Reading a minibinder's interface with a DUF3368 protein

The starting design is a helical minibinder of 87 residues, set against a DUF3368 domain-containing protein from Acidobacteriota.

Target sequence: MKVVIADASCLILLTNLDQLDTLEKLYGEVWITGTVSAEYGLALPSFITIHDPTESSSLTKLLTTLDAGEASSIALALENQGCRIIIDEKKGRRIALTLGLDLTGTLGVLAEAAKLGFIKIDAALVDRLKTLGFRLSDELREEFLSGS

Starting design: NYFLEFLMLPYDEREIIDDIVDDLIDEVEELNPDLTDDEVDEADYLAFRFLVELIRTGGGGSREELYRKARRLVQKEVEKIKRRRRQ

Here is the predicted structure of the unmutated complex.
């Protein structure tokens, strides 16, 4: 099973949507760093475990341009070959992609979960995602709504 | 790797690159709402890589000149992406 690493924005968003369990349904276990756990600030369900990067050099370089949560998450991902990382912020995604990491976002998590039948995405959820600033194409919106 | 090359640039040049790529990708998303996040990432990476290389090799210029060059490259890439979809 591939290691999946989440950032704080993913946890916060999914919690607000009452969809945090979607991560368990898709991935089983999800890793976060201690920095991300502190940023999230709420109790963790048992499927979310804390793992920190062990090497300081990558983390130090990443901290020059990224916030602590993203930097720690990407540093952890670099130590775990073949992992997937969940990042929503453009700059974090840019850096992760440049480093060759396997990348998805919170919208990708929800879309995959809906496709597999783990969740239903209705118009109210779509509106909440737009309010939170996620870009939803007409094609993706139709896919979400039709999969009800 | 372009991330290490990026980090070796002066702070003000790193800021210019980040600013241009962010603005350009916002434009891409506005003009092309049907692109997936992965397709947007392709354009983002291309713009980032291009600007890092251009500035590193001394081919810089004003922000406006850099933006124009990156925009032309990204527009071509977006058109390639759209052609792939139609096939």
């Amino acid at each position: 099973m591939k290691v999946v690493i989440a950032d704080a924005s993913c946890l916060i968003l999914l919690t607000n949507l009452d969809q945090l369990d979607t991560l368990e349904k898709l991935y089983g276990e999800v890793w976060i760093t201690g920095t991300v756990s502190a940023e999230y600030g709420l109790a963790l369900p048992s499927f979310i475990t804390i793992h920190d990067p062990t090497e300081s050099s990558s983390l130090t370089k990443l901290l020059t341009t990224l916030d602590a949560g993203e930097a720690s998450s990407i540093a952890l991902a670099l130590e775990n070959q073949g992992c997937r990382i969940i990042i929503d912020e453009k700059k974090g995604r840019r850096i992760a992609l440049t480093l060759g990491l396997d990348l998805t976002g919170t919208l990708g998590v929800l879309a995959e979960a809906a496709k597999l039948g783990f969740i239903k995405i209705d118009a109210a959820l779509v509106d909440r995602l737009k309010t939170l600033g996620f870009r939803l194409s007409d094609e993706l919106r139709e896919e979400f709504l039709s999969g009800s | 790797n372009y991330f290490l090359e990026f980090l070796m640039l002066p702070y003000d040049e790193r800021e210019i690159i980040d600013d241009i790529v962010d603005d350009l990708i916002d434009e891409v998303e506005e003009l092309n709402p049907d692109l997936t996040d992965d397709e947007v990432d392709e354009a983002d990476y291309l713009a980032f890589r291009f600007l890092v290389e251009l500035i590193r090799t001394g081919g810089g210029g004003s922000r406006e000149e850099l933006y124009r060059k990156a925009r032309r490259l990204v527009q071509k890439e977006v058109e390639k992406i759209k052609r792939r979809r139609r096939q």

Binder helix 1 lays F3, L4 and L7 on a patch around the target's K61, L62, T65, I95 and L99. Helices 2 and 3 present acidic side chains to the target's K90, K91, R93, R94 and R135, while binder Y45 and F48 cover the area around target L97 and T98.

All structures and outcomes here are model predictions, and none comes from an experiment. Each trial places substitutions in the binder and is compared with the template, the best design up to that point.

Q: Binder L7, in helix 1, rests against target K61. What does L7F do?

A: It scores about level with the template, which stays. Phenylalanine keeps the K61 contact, and binder R14 gains a hydrogen bond to target T64. The site seems to accept either nonpolar side chain.

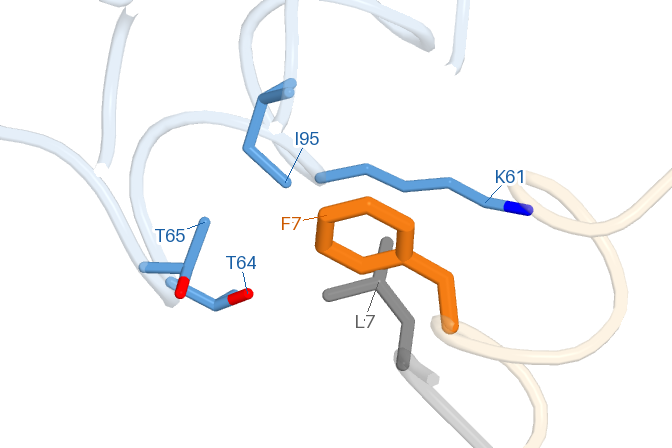
L7F near target K61, T64, T65 and I95, with the old side chain gray, the new one orange and target residues blue. In every panel, a dashed line is a polar contact in that particular model; the text follows the consensus of the predictions, so the two can differ.

Q: Binder D41, in helix 3, forms a salt bridge with target R93. How does D41Q fare?

A: It scores far below the template, with no reliable pose. Glutamine can hydrogen bond but has no charge, so losing the ion pair is a plausible cause, as is the added length.

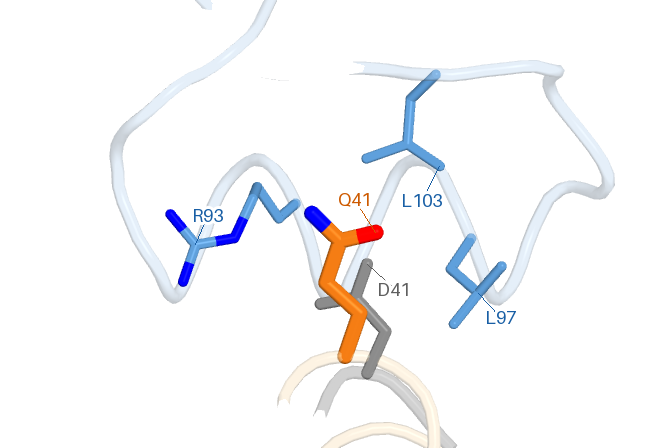
D41Q with target R93, L97 and L103.

Q: In helix 2, binder I25 lies against target K90, and E29 pairs with both K90 and R135. What follows from I25V with E29G?

A: A much weaker binder is expected, and its placement is uncertain. Valine has less reach, while glycine removes the charge and tends to loosen helices. Either could be responsible.

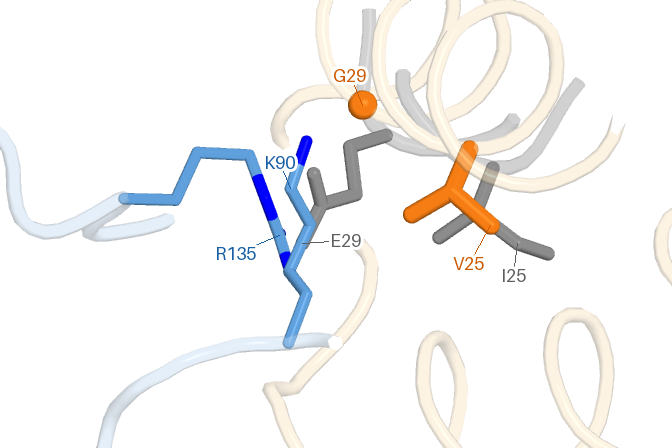
I25V and E29G with target K90 and R135.

Q: Binder D41 pairs with target R93, and F48 leans on target R94 and T98. What about D41N with F48R?

A: The pair is computed to be strongly unfavorable, leaving no dependable pose. Asparagine drops a negative charge and arginine adds a positive one beside a basic surface, so both are suspects.

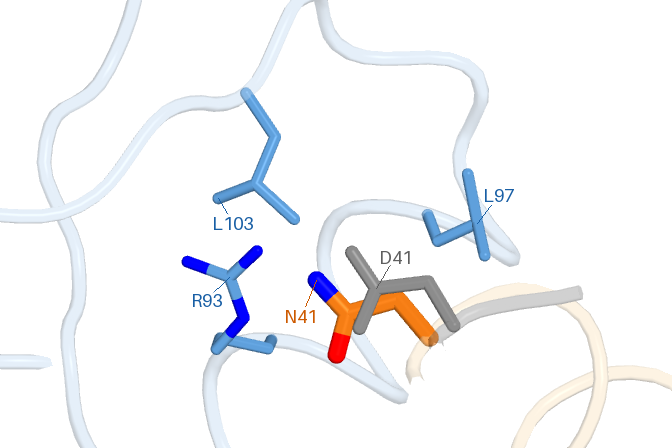
D41N, laid onto the earlier design's pose, with target R93, L97 and L103.

Q: Binder F3 nestles among target L62, T65, I95 and L99, and D44 pairs with target R94. How do F3M and D44E do together?

A: Although both keep their chemical class, the variant scores far below the template and finds no clear position. Ring shape or acid length may matter, but the trial cannot separate them.

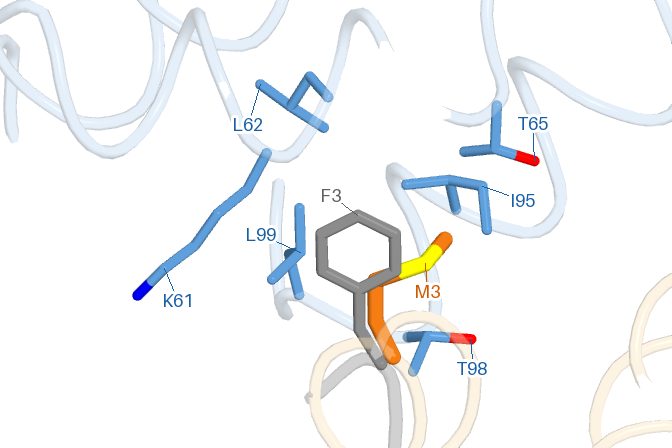
F3M, laid onto the earlier design's pose, with target K61, L62, T65, I95, T98 and L99.

Q: Binder D18 forms salt bridges with target K91 and R94, and E29 with target K90 and R135. What happens with D18M and E29S?

A: The prediction is for a far weaker binder, without a trustworthy pose. Helix 2 probably needs its negative charge here, though neither substitution can be blamed individually.

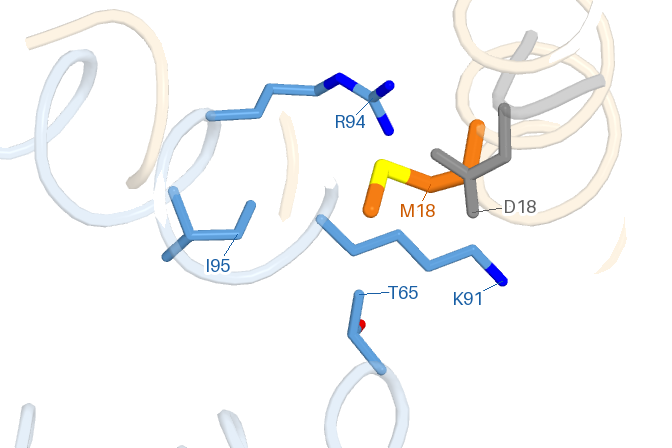
D18M with target T65, K91, R94 and I95.

Q: Binder Y11, at the start of helix 2, has no stable contact with the target. What does Y11E do?

A: It scores far above the template and replaces it. E11 makes no lasting contact either, but binder L7 now reaches target T64, and binder D34 settles against target D138 despite their like charges. These contacts hardly explain the gain; extra negative charge may suit the basic target face, or help stabilize the start of the helix.

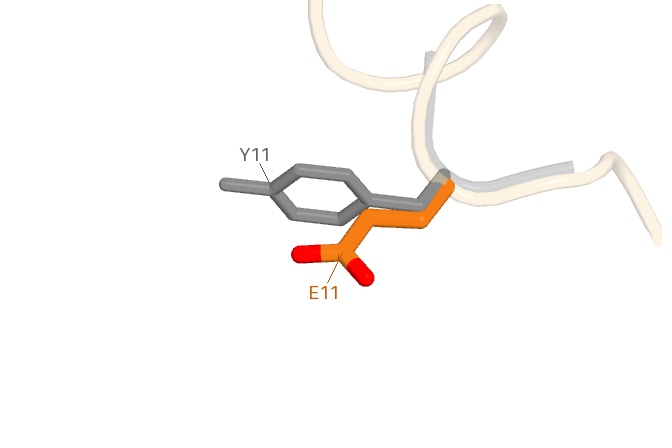
Y11E, with no target residue close enough to be drawn.

Q: Binder D18 lies against target K91 and pairs with both K91 and R94. How does D18E compare?

A: This substitution is computed to be unfavorable. Glutamate keeps the K91 salt bridge and hydrogen bonds to target T65, but gives up R94, and binder D34 loses its packing on target D138. The shorter acid seems to fit better between the basic residues.

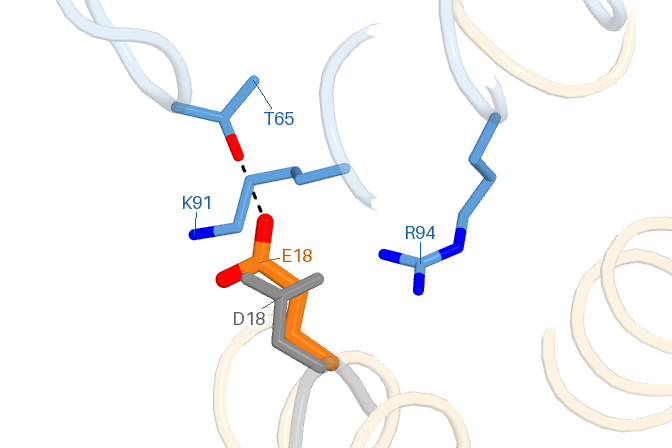
D18E with target T65, K91 and R94.

Q: Binder L35, in the loop before helix 3, only grazes target R135. What is the effect of L35E?

A: The variant scores far below the template. E35 just brushes target S137, and binder L7 loses target T64. Such small contact changes leave the drop unexplained, although leucine may help hold the loop in shape.

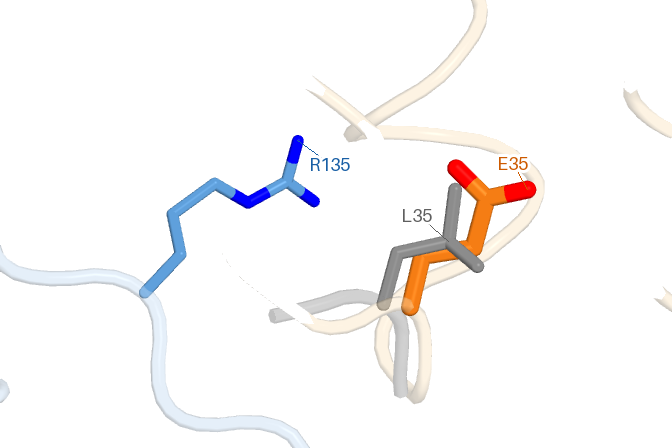
L35E with target R135.

Q: Binder D44, in helix 3, sits against target R94 and forms a salt bridge with it. What about D44N?

A: A much weaker binder is expected, with no settled pose. Asparagine is nearly the same size as aspartate, which points to the missing charge.

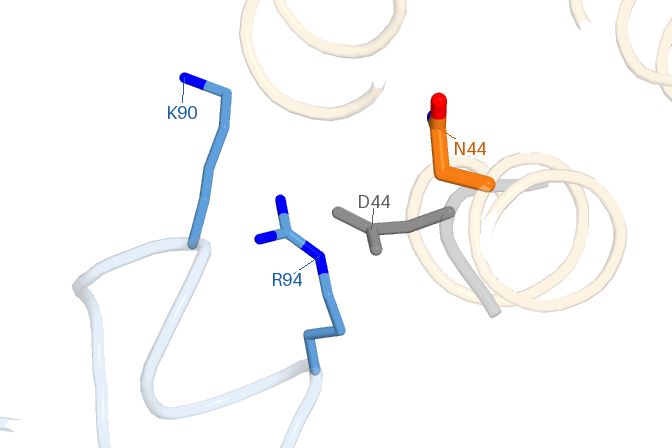
D44N, laid onto the earlier design's pose, with target K90 and R94.

Q: In the template, binder L7 touches target K61, T64 and T65. How does L7E fare?

A: It is computed to be strongly unfavorable. Glutamate scarcely meets K61, and binder F3, L4 and D18 lose packing on target T65, K61 and K91, respectively. Binder D37 also comes near the like-charged target D88. Since phenylalanine is tolerated, position 7 apparently needs nonpolar bulk, even beside a lysine.

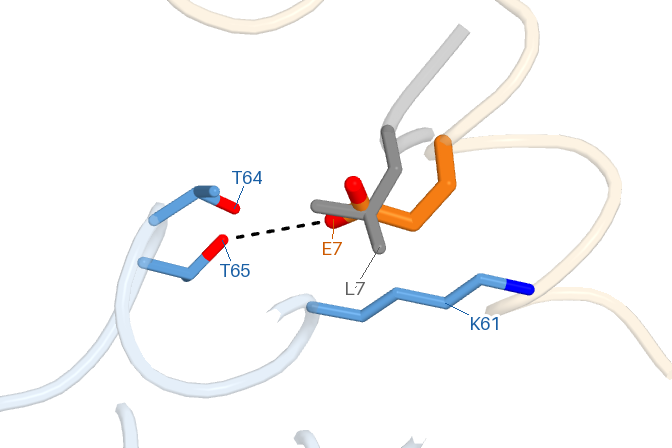
L7E with target K61, T64 and T65.

Q: Binder D37, in helix 3, pairs with target R135, while K82, in helix 4, has no regular target contact. What do D37E and K82R do?

A: Together they score above the template, and both are carried forward. E37 trades the salt bridge for packing on target R93 and a hydrogen bond to the backbone of target G105, though it lies near the target's acidic D88 and E139. R82 stays out of contact. Target D138 loses its packing with binder D34 but gains a backbone hydrogen bond to it and a salt bridge with binder R85. These links may explain the gain, which belongs to the pair.

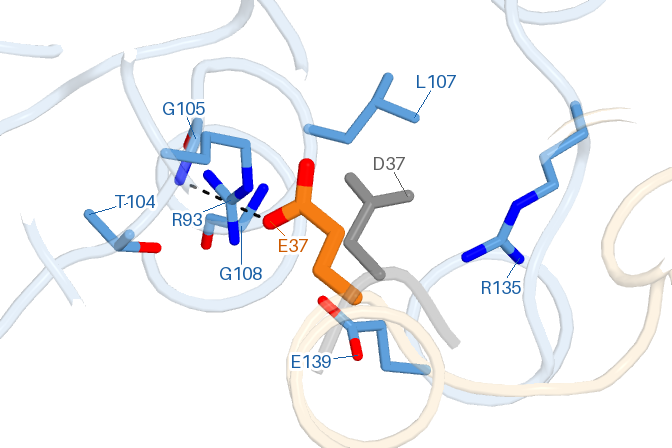
D37E with target R93, T104, G105, L107, G108, R135 and E139.

Q: Binder D41 still pairs with target R93. What happens with D41E?

A: It scores far below the template and cannot be placed with confidence. The charge is unchanged, so the extra length probably fits poorly in this setting.

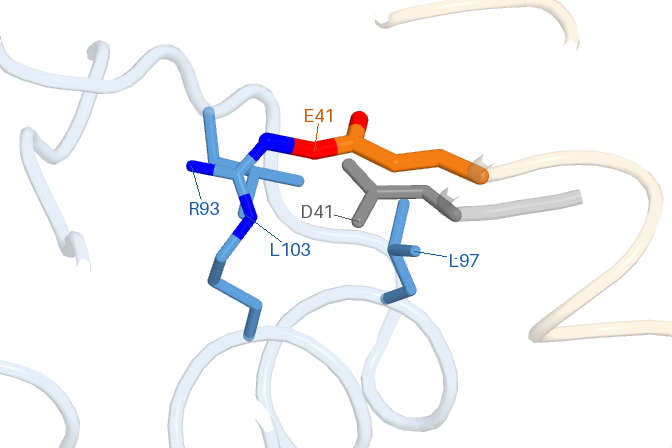
D41E with target R93, L97 and L103.

Q: Binder D44 rests on target R94 and pairs with its charge. What does D44Y do?

A: The result is computed to be highly unfavorable, with no convincing pose. Tyrosine adds bulk and, like asparagine, lacks the charge that R94 appears to need.

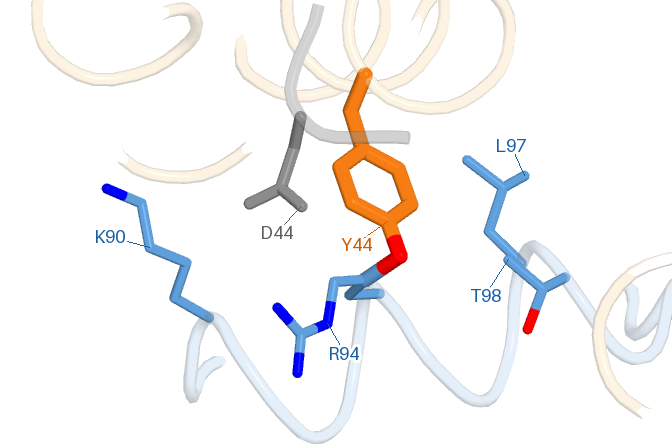
D44Y with target K90, R94, L97 and T98.

Q: Binder Y45, in helix 3, covers target L97 and T98. How does Y45V compare?

A: It is expected to be a stronger binder and becomes the template. Valine touches only L97, and binder D18 loses its salt bridge with target R94. Fewer contacts do not explain an improvement, but a compact nonpolar group may let the helix seat more easily.

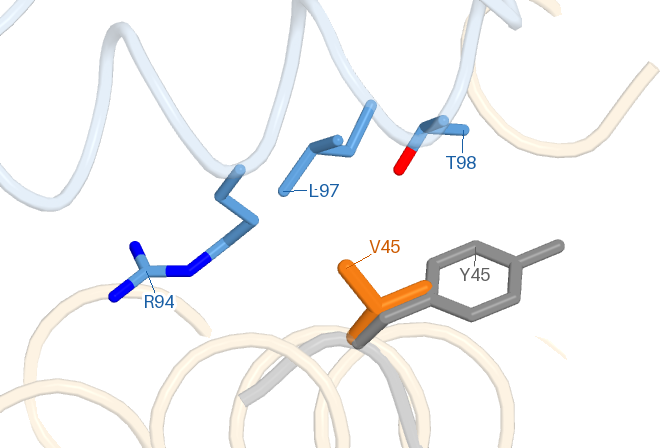
Y45V with target R94, L97 and T98.

Q: Binder R14, in helix 2, makes only glancing contact with target T64. What follows from R14L?

A: The variant scores below the template. L14 has no consistent target contact, and helix 1 repacks: binder F3 loses target K61, L62 and I95, while binder F6 picks up target I95, T98 and L99. Arginine may help position that helix indirectly.

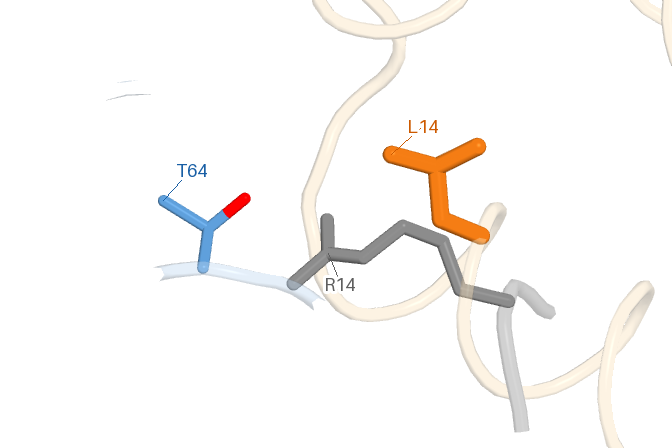
R14L with target T64.

Q: Binder L54, in helix 3, has no sustained contact with the target. What about L54E?

A: It is computed to be roughly neutral and is not kept. Glutamate makes no steady contact either, so added negative charge evidently does not help everywhere.

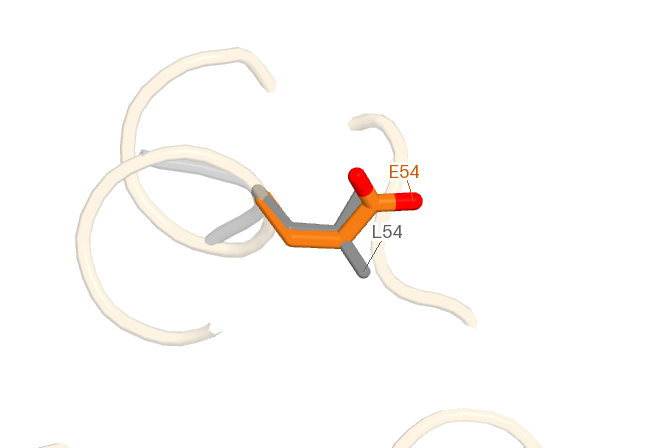
L54E, with no target residue close enough to be drawn.

Q: Binder R14 skims target T64, while D41 pairs with target R93 and touches L97. How do R14L and D41E do together?

A: A weaker binder is expected. The pose shifts, with E41 retaining both contacts and L14 grazing target K61. Binder D18 regains target R94, and binder L9 and R49 add hydrogen bonds, but binder F3, L4 and F6 each lose some packing. Glutamate can thus reach R93, perhaps at a cost in overall fit. R14L is also unfavorable alone, and the template has changed since D41E was first tried, so their shares are unclear.

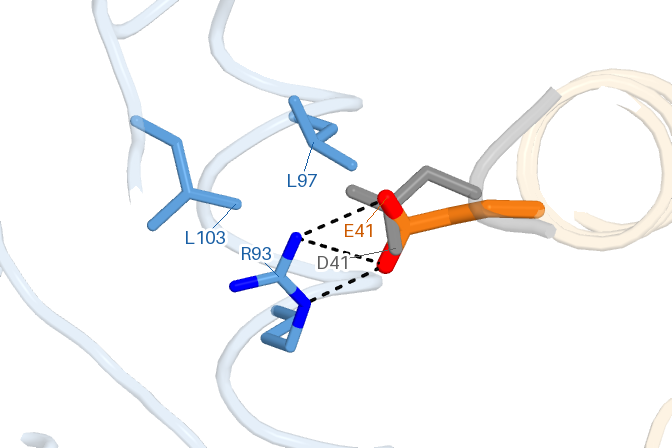
D41E with target R93, L97 and L103.

Q: Binder V21, in helix 2, lies against target R94. What does V21F do?

A: It scores below the template. The ring still touches R94, and binder R85 gains a salt bridge with target E139. However, binder D22 and D26 lose their pairings with target R94 and K90, and binder D34 loses its backbone bond to target D138. The bulk likely pushes neighboring acids away from their partners.

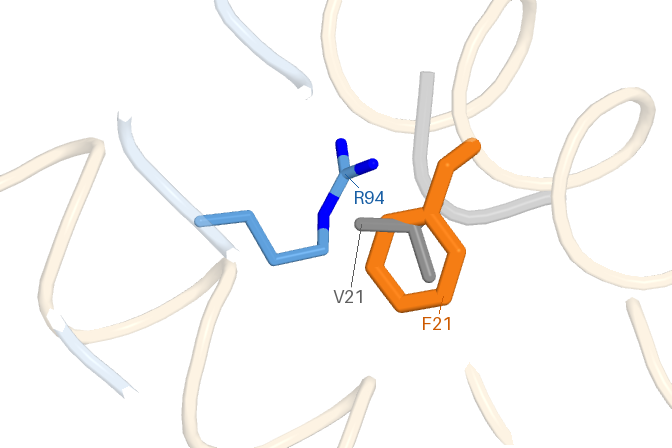
V21F with target R94.

The best design overall carries Y11E, D37E, Y45V and K82R. It scores far above the starting design, and its interface is predicted with confidence.

Final design: NYFLEFLMLPEDEREIIDDIVDDLIDEVEELNPDLTEDEVDEADVLAFRFLVELIRTGGGGSREELYRKARRLVQKEVEKIRRRRRQ

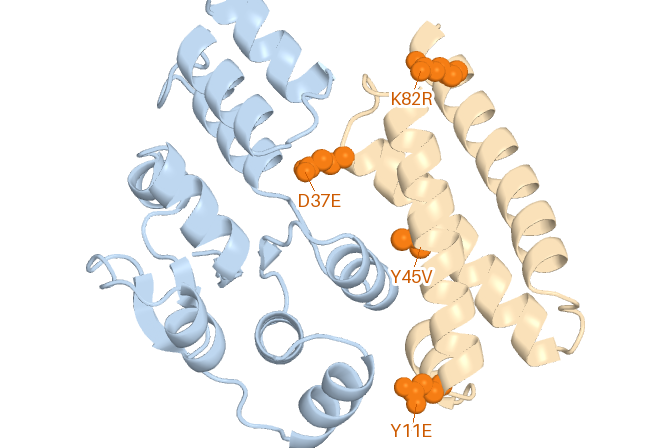
The final complex, with the target pale blue, the binder pale orange and side chains that differ from the start as orange spheres.

The predictions favor a binder that meets the target's basic face with well-placed acids. The clearest cases are aspartates at binder positions 41 and 44, facing target R93 and R94. Aspartate is also preferred to glutamate at 18, facing target K91. Binder D22, D26 and E29 complete the network with target R94, K90 and R135, though none is tested alone. Glutamate at 11 is favored without direct contact, and E37 with R82 is favored as a pair.

Around these charges, the models favor nonpolar packing: binder F3 in the patch around target L62 and I95, leucine or phenylalanine at 7 against target K61, and compact valines at 21 and 45 against target R94 and L97. Binder F48 stays over target R94 and T98, although, like F3, it is only ever changed alongside another residue.

The predictions argue against neutralizing or lengthening the key aspartates, putting an acid at binder position 7 or 35, enlarging V21, or replacing R14 with leucine. On this target, the reach and size of a side chain appear to count alongside its charge.